User: The target is an Hpt domain-containing protein from Euryhalocaulis.

Target sequence: MDEDEARRSTEQAIALFRSRFIERCANDAEAVRAWRKGRLSDDQDIISRLHKLAGLAGTFGFPELGREAAGIEDALSDGDEVSDAAWDSFLTRVDDVVSGSEDPVQGNPGE

Starting binder sequence: SAEKFWEIYEKYKGLPSREVVRIMREEGMTLEEILEPILEDKFDAPGDPDVANLVRALANQYRGDEEGFERLIIRLLAHV

A model of the two together, with the target as the first chain:
């Protein structure tokens, strides 16, 4: 296989899944906002969304988003209160990722 | 196969992820065969051919660096 062709194919596959990750971040933020307003009552759904987001974010170049998601996931799983500041920081970061204001960190996924 | 992955994972998930991957490899699974169900789970995309394409792309990116590819898979498994 041509090395340049393989590199381009790899970059395209990763970019496709980064786009899918970003789309899911947007959906997760909507669910979180609805849940915080009391329009959803399924706490385990929110924890599951944060867990999956935390596991993927670093792979697609958003390690800080991943760390914030993991921190909130841990707090909710322990039954601890999550401050408005922590929620606001997380949701603002999701918005920046979704809008393209926060660019992915360059490098191999999972490095 | 995804069935083999989940069977081994459910049986041994109390162990460190590195040990679970070692067991899967001892059972004859390739690193690509281990990675595919992990990504399918993370994206809620069972059987999605785009996941297979991503697996192949990552395997190609780690060509000649099996240890690095294994480390990636171990890290991803820790969040299953």
């Amino acid at each position: 296989m041509d090395e340049d062709e393989a590199r381009r194919s790899t970059e395209q596959a990763i970019a496709l899944f980064r786009s899918r990750f970003i789309e899911r971040c947007a959906n997760d933020a909507e669910a979180v906002r609805a849940w915080r307003k009391g329009r959803l009552s399924d706490d385990q759904d929110i924890i599951s969304r944060l867990h999956k987001l935390a596991g993927l974010a670093g792979t697609f170049g958003f390690p800080e988003l991943g760390r914030e998601a993991a921190g909130i996931e841990d707090a909710l799983s322990d039954g601890d209160e999550v401050s408005d500041a922590a929620w606001d920081s997380f949701l603002t970061r999701v918005d920046d990722v979704v809008s393209g204001s926060e660019d992915p960190v360059q490098g191999n996924p999972g490095e | 196969s995804a069935e083999k992955f989940w069977e081994i994972y459910e049986k041994y998930k109390g162990l460190p992820s590195r040990e679970v991957v070692r067991i899967m490899r001892e059972e004859g699974m390739t690193l690509e065969e281990i990675l595919e169900p992990i990504l399918e789970d993370k994206f809620d995309a069972p059987g999605d051919p785009d996941v297979a394409n991503l697996v192949r792309a990552l395997a190609n990116q780690y060509r000649g660096d099996e240890e690095g590819f294994e480390r990636l898979i171990i890290r991803l498994l820790a969040h299953v």

Advisor: Every structure and binding outcome here comes from computation, not from measurement.

User: The first mutant changes the binder from A to S at position 45 and L to F at position 58. How does it fare?

Advisor: It scores far above the starting binder and becomes the working design. In helix 4, L58 lay against the target's P109, whereas F58 meets T59. Loop residue S45 just grazes the target's R20, where alanine had no stable contact, and the binder's N60 gains a hydrogen bond to the target's T10. The larger ring may fill the interface better, but this pair alone cannot show which mutation matters.

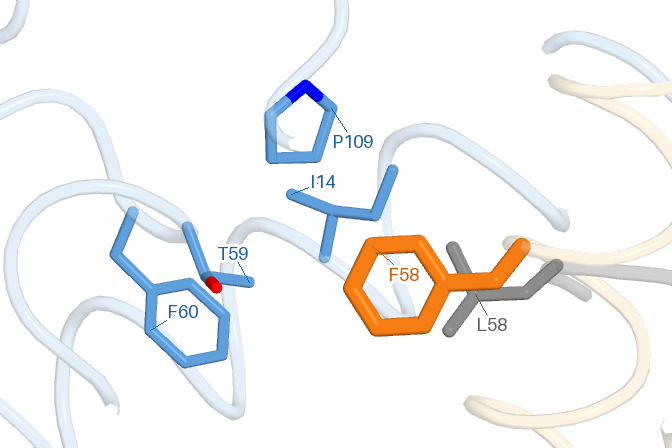
L to F at position 58, with the old side chain in gray, the new one in orange, and target residues I14, T59, F60 and P109 in blue. Dashes in these pictures mark polar contacts in a single prediction; the description keeps to bonds found in a majority of the models.

User: What about K to L at position 42?

Advisor: Computed binding goes up sharply, and this mutant is the new working design. Like lysine, L42 in helix 3 touches the target's L56 and hydrogen-bonds to R24 through its backbone, but it also rests against K52. The binder's D41 gains a salt bridge to K52, and its R75 bonds to the target's G55 backbone, though its Y62 loses contact with N108. Removing a positive charge near K52 and R24 plausibly helps, as does a nonpolar partner for L56.

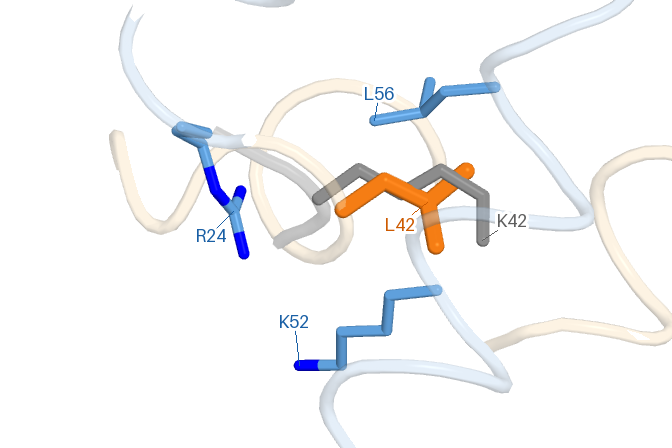
K to L at position 42, with target residues R24, K52 and L56.

User: And L to E at position 54?

Advisor: Predicted affinity is much lower. L54 in helix 4 sits against the target's I14 and F17, while E54 forms a salt bridge with R20 in a different binding pose. A charge probably suits that hydrophobic patch poorly, and the new ion pair does not compensate.

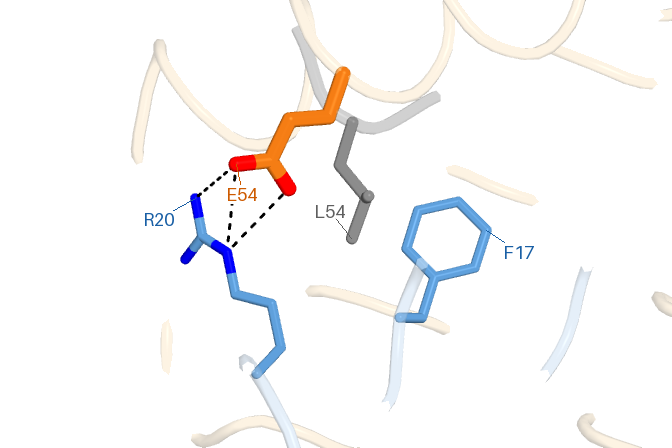
L to E at position 54, with the old binder laid onto the new pose and target residues F17 and R20.

User: What does A to T at position 57 do?

Advisor: It is expected to hurt a great deal. A57 in helix 4 touches the target's T10, and threonine reaches A13 and I14 too. However, the binder's L54 loses the target's I14, and its F58 loses F60. The extra bulk seems to push these neighbors out of place.

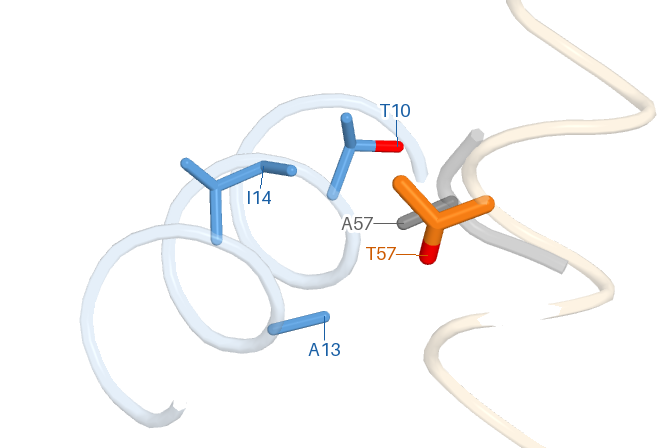
A to T at position 57, with target residues T10, A13 and I14.

User: How about Y to W at position 62?

Advisor: Computed binding is about the same, so the working design stands. Y62 lies on the target's P109 and hydrogen-bonds to the G110 backbone. W62 instead leans on N108 and G110, and the binder's L72 loses P109. This target loop appears to accept either ring.

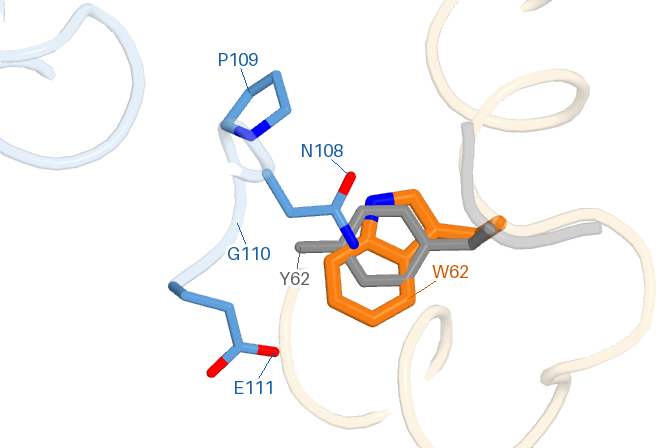
Y to W at position 62, with target residues N108, P109, G110 and E111.

User: What happens with D to N at position 44?

Advisor: The mutant scores level with the working design and is not kept. Loop residue D44 only brushes the target's R24, and N44 has no lasting contact, so this negative charge seems to contribute little.

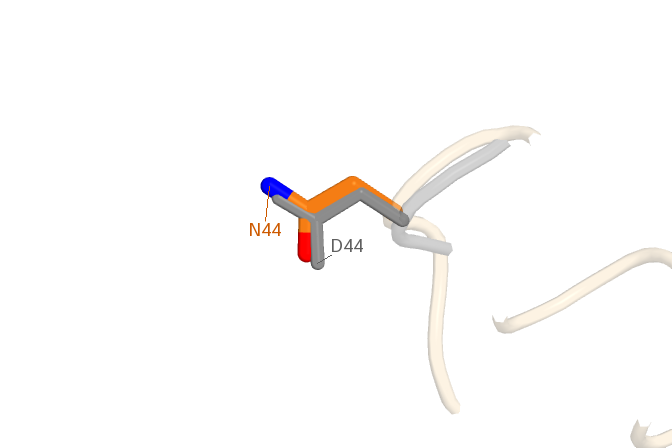
D to N at position 44, with no target residue close enough to be drawn.

User: Suppose S to K at position 45 comes with A to Q at position 57?

Advisor: That mutant is predicted to bind far more weakly. S45 grazed the target's R20 and A57 sat against T10, but now the binder cannot be placed reliably, so its contacts are unknown. Crowding at 57 would fit the threonine result, although lysine near R20 could also be responsible.

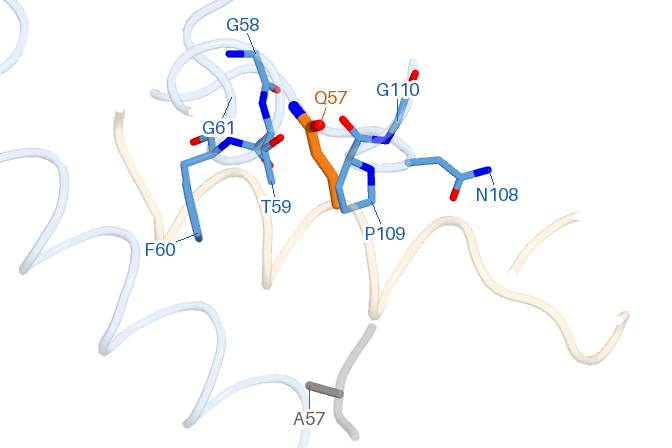
A to Q at position 57, with the mutant laid onto the earlier design's pose and target residues G58, T59, F60, G61, N108, P109 and G110.

User: What about N to L at position 60?

Advisor: Predicted affinity hardly moves, and N60 stays. This helix 4 residue gives up its hydrogen bond to the target's T10 for glancing contact with A6 and T10. The bond therefore looks dispensable.

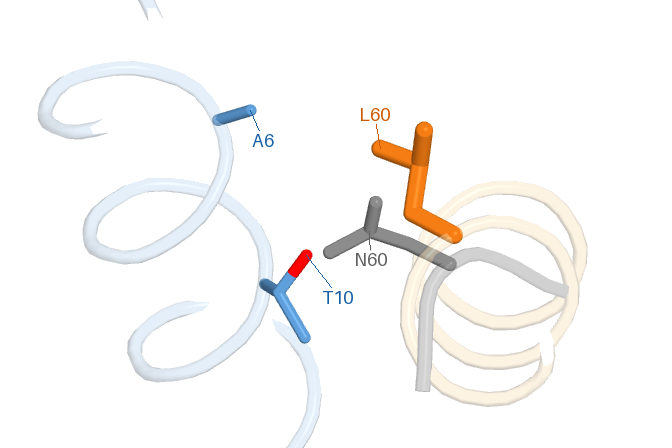
N to L at position 60, with target residues A6 and T10.

User: And L to Q at position 42?

Advisor: Computed binding goes down. Q42 keeps the backbone bond to the target's R24 and the contact with L56, but no longer rests on K52. The binder also loses the salt bridge from D41 to K52 and the backbone bond from A78 to the target's H51. Glutamine is uncharged, so leucine's advantage probably involves nonpolar packing as well as the absence of charge.

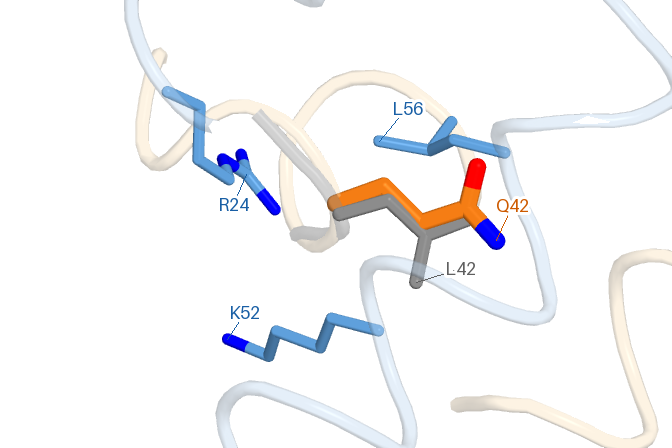
L to Q at position 42, with target residues R24, K52 and L56.

User: How do F to W at position 43 and L to M at position 72 do together?

Advisor: They score below the working design. W43 in helix 3 touches the same target residues as phenylalanine: F17, R20, F21, L56 and F60. In helix 5, L72 lay against the target's P109 and G110, while M72 only skims P109. Either an oversized ring or looser contact with the loop could explain the drop.

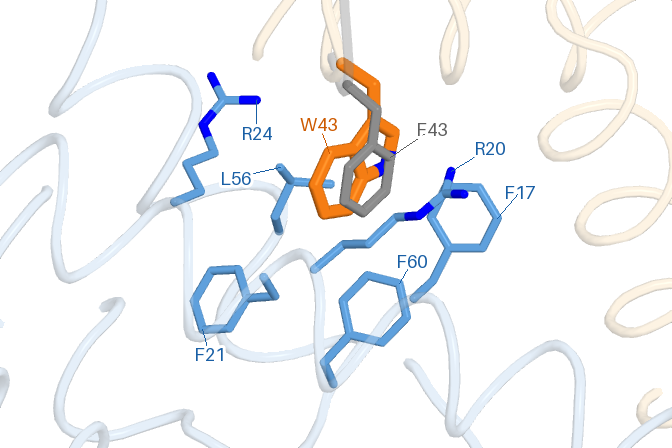
F to W at position 43, with target residues F17, R20, F21, R24, L56 and F60.

User: What does R to E at position 63 do?

Advisor: It is expected to make little difference and is not carried forward. Loop residue R63 has only marginal contact with the target's E3, and E63 has no persistent partner. The binder's L72 also slips off the target's P109. Tolerance of a reversed charge suggests that position 63 is peripheral.

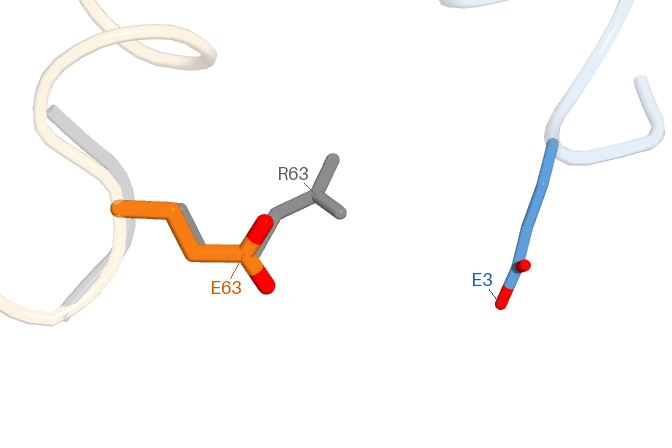
R to E at position 63, with target residue E3.

User: How about F to Q at position 43 with L to W at position 54?

Advisor: This pair scores far below the working design. Q43 keeps the target's F17 and L56 and hydrogen-bonds to the R20 backbone, but loses F21 and F60. W54 keeps F17 and trades I14 for R20. The binder's D50, V51 and L72 also lose their contacts with the target's L16, F17 and P109, respectively. The hydrophobic center seems disrupted, though either mutation could be the cause.

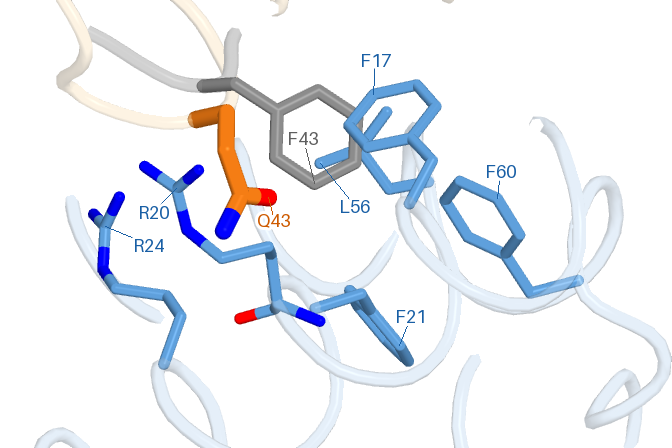
F to Q at position 43, with target residues F17, R20, F21, R24, L56 and F60.

User: And D to N at position 44 with A to L at position 57?

Advisor: Computed binding goes down steeply. No trustworthy pose emerges to compare with D44's light touch on the target's R24 or A57's fit against T10. Since N44 alone changes little, L57 is the likely cause, again suggesting little room there.

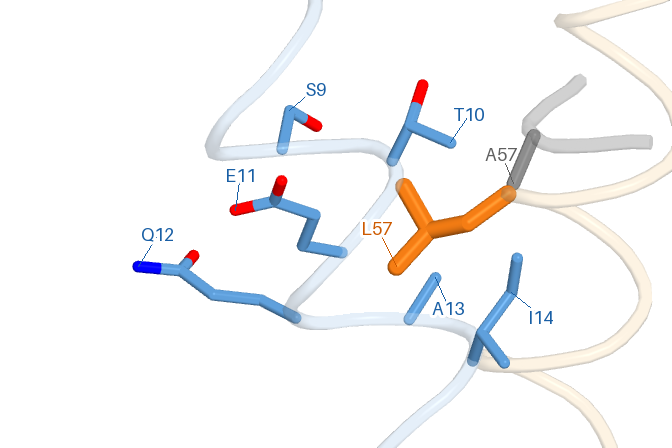
A to L at position 57, with the mutant laid onto the earlier design's pose and target residues S9, T10, E11, Q12, A13 and I14.

User: What about S to A at position 45?

Advisor: Predicted affinity is essentially unchanged, and S45 stays. Both residues only graze the target's R20. Because this undoes half of the first mutant at no apparent cost, F58 probably accounts for that gain.

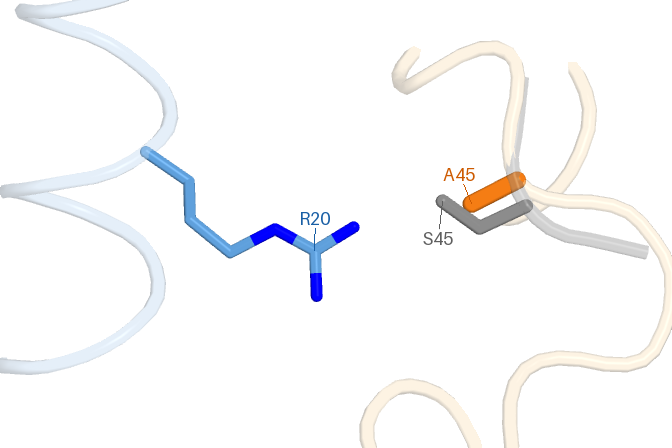
S to A at position 45, with target residue R20.

User: What happens with F to P at position 43 and N to V at position 53?

Advisor: Together they are expected to hurt badly, and the binder's placement becomes uncertain. F43 sat among the target's F17, F21 and F60, while N53 in helix 4 merely brushed A13. Proline removes the aromatic ring and may distort helix 3, making it the likelier cause, but valine's effect is not separated.

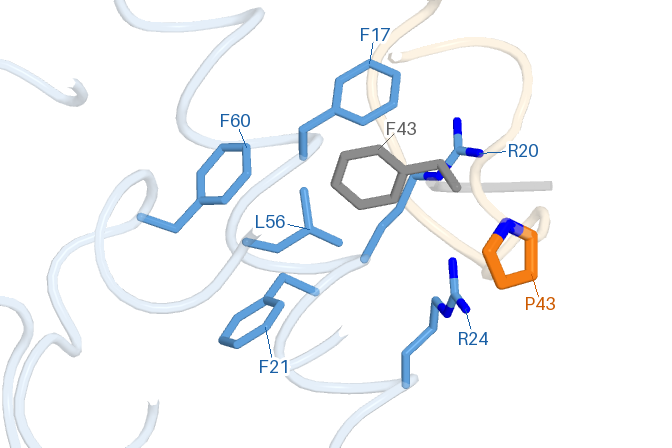
F to P at position 43, with the mutant laid onto the earlier design's pose and target residues F17, R20, F21, R24, L56 and F60.

User: And L to I at position 42?

Advisor: The mutant is predicted to bind much more weakly. I42 retains the backbone bond to the target's R24 and the contact with L56, but misses K52. The binder's F58 also loses the target's F60, and its H79 loses H51. Isoleucine is just as nonpolar but branches nearer the backbone, so shape evidently matters too.

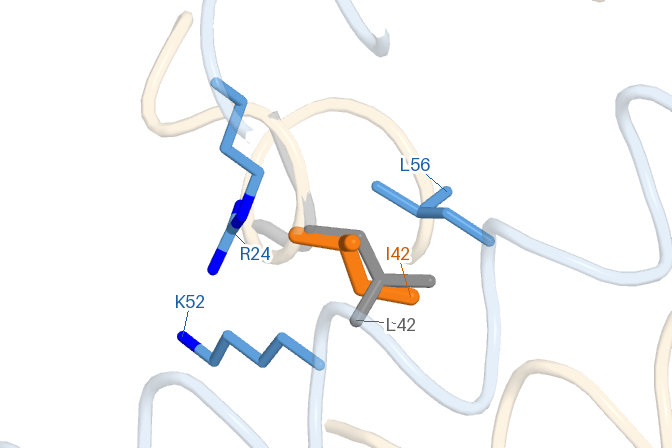
L to I at position 42, with target residues R24, K52 and L56.

User: What does F to N at position 58 do?

Advisor: Predicted affinity is far lower. In the working design, F58 nestles among the target's I14, T59, F60 and P109, whereas N58 touches F17 in a shifted pose. The binder's L39 and L54 find new contacts, but its L42 loses the target's K52, and its F43 loses L56 and F60. The ring may help hold the whole binder in position.

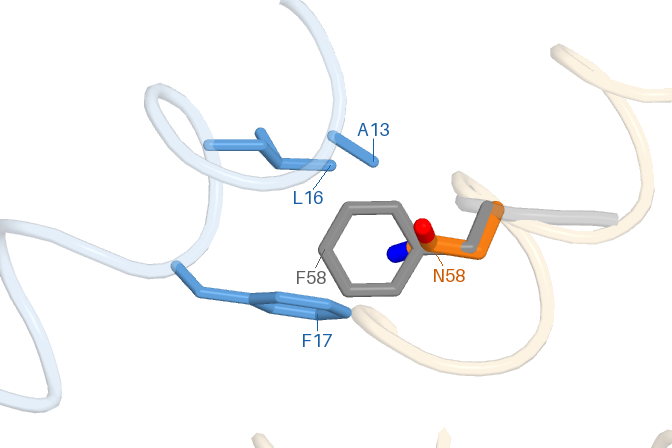
F to N at position 58, with the old binder laid onto the new pose and target residues A13, L16 and F17.

User: How about F to V at position 58?

Advisor: It scores far below the working design. V58 makes no consistent contact with the target, and the binder's Y62, L72 and R75 lose interactions with the target's P109 and G110. Valine is nonpolar but probably too short to span the space that phenylalanine fills.

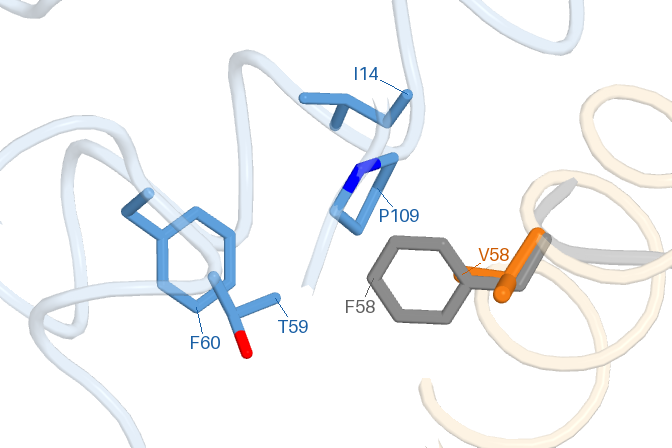
F to V at position 58, with target residues I14, T59, F60 and P109.

User: And L to K at position 42 with S to D at position 45?

Advisor: Computed binding goes down by a wide margin. K42 keeps the target's R24 and L56 but loses K52, and D45 gives up serine's faint contact with R20. The binder's F43, D50 and F58 lose the target's F21, L16 and F60, respectively. Reversing the earlier gain at 42 could explain this, although D45 may contribute.

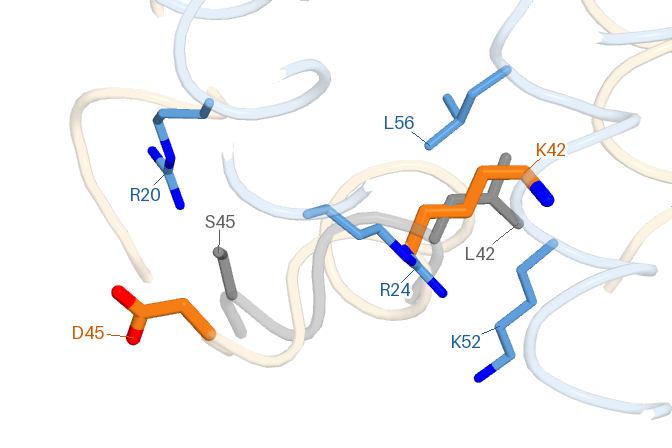
L to K at position 42 and S to D at position 45, with target residues R20, R24, K52 and L56.

User: Which design is best overall?

Advisor: The working design, with K to L at position 42, A to S at position 45 and L to F at position 58. Its predicted affinity is far higher than the starting binder's, and its interface is modelled with confidence.

Final sequence: SAEKFWEIYEKYKGLPSREVVRIMREEGMTLEEILEPILEDLFDSPGDPDVANLVRAFANQYRGDEEGFERLIIRLLAHV

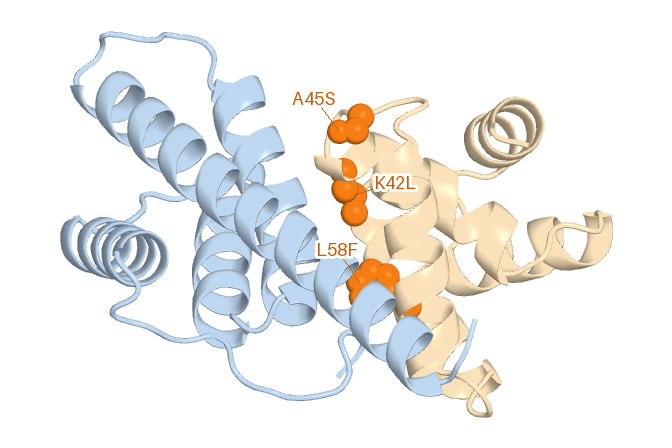
The whole final complex, with the target in pale blue, the binder in pale orange, and side chains that differ from the start as orange spheres.

User: What does this target want from a binder?

Advisor: The predictions favor well-fitted hydrophobic side chains at the center. They prefer phenylalanine at binder position 58, against the target's I14, T59, F60 and P109, and leucine at 42, against K52 and L56. L54 covers the target's I14 and F17, and position 57 does best as a small alanine beside T10. The binder's F43, among the target's F17, F21, L56 and F60, also looks worth keeping, although it is only changed in paired mutations.

Around this center, the binder's D41, D48 and R71 form modelled salt bridges with the target's K52, R20 and E111, but their individual worth is untested. Binder positions 44, 45, 60, 62 and 63 tolerate the single mutations tried.

The predictions argue against a charge at 54, added bulk at 57, smaller side chains at 58, and lysine, glutamine or isoleucine at 42.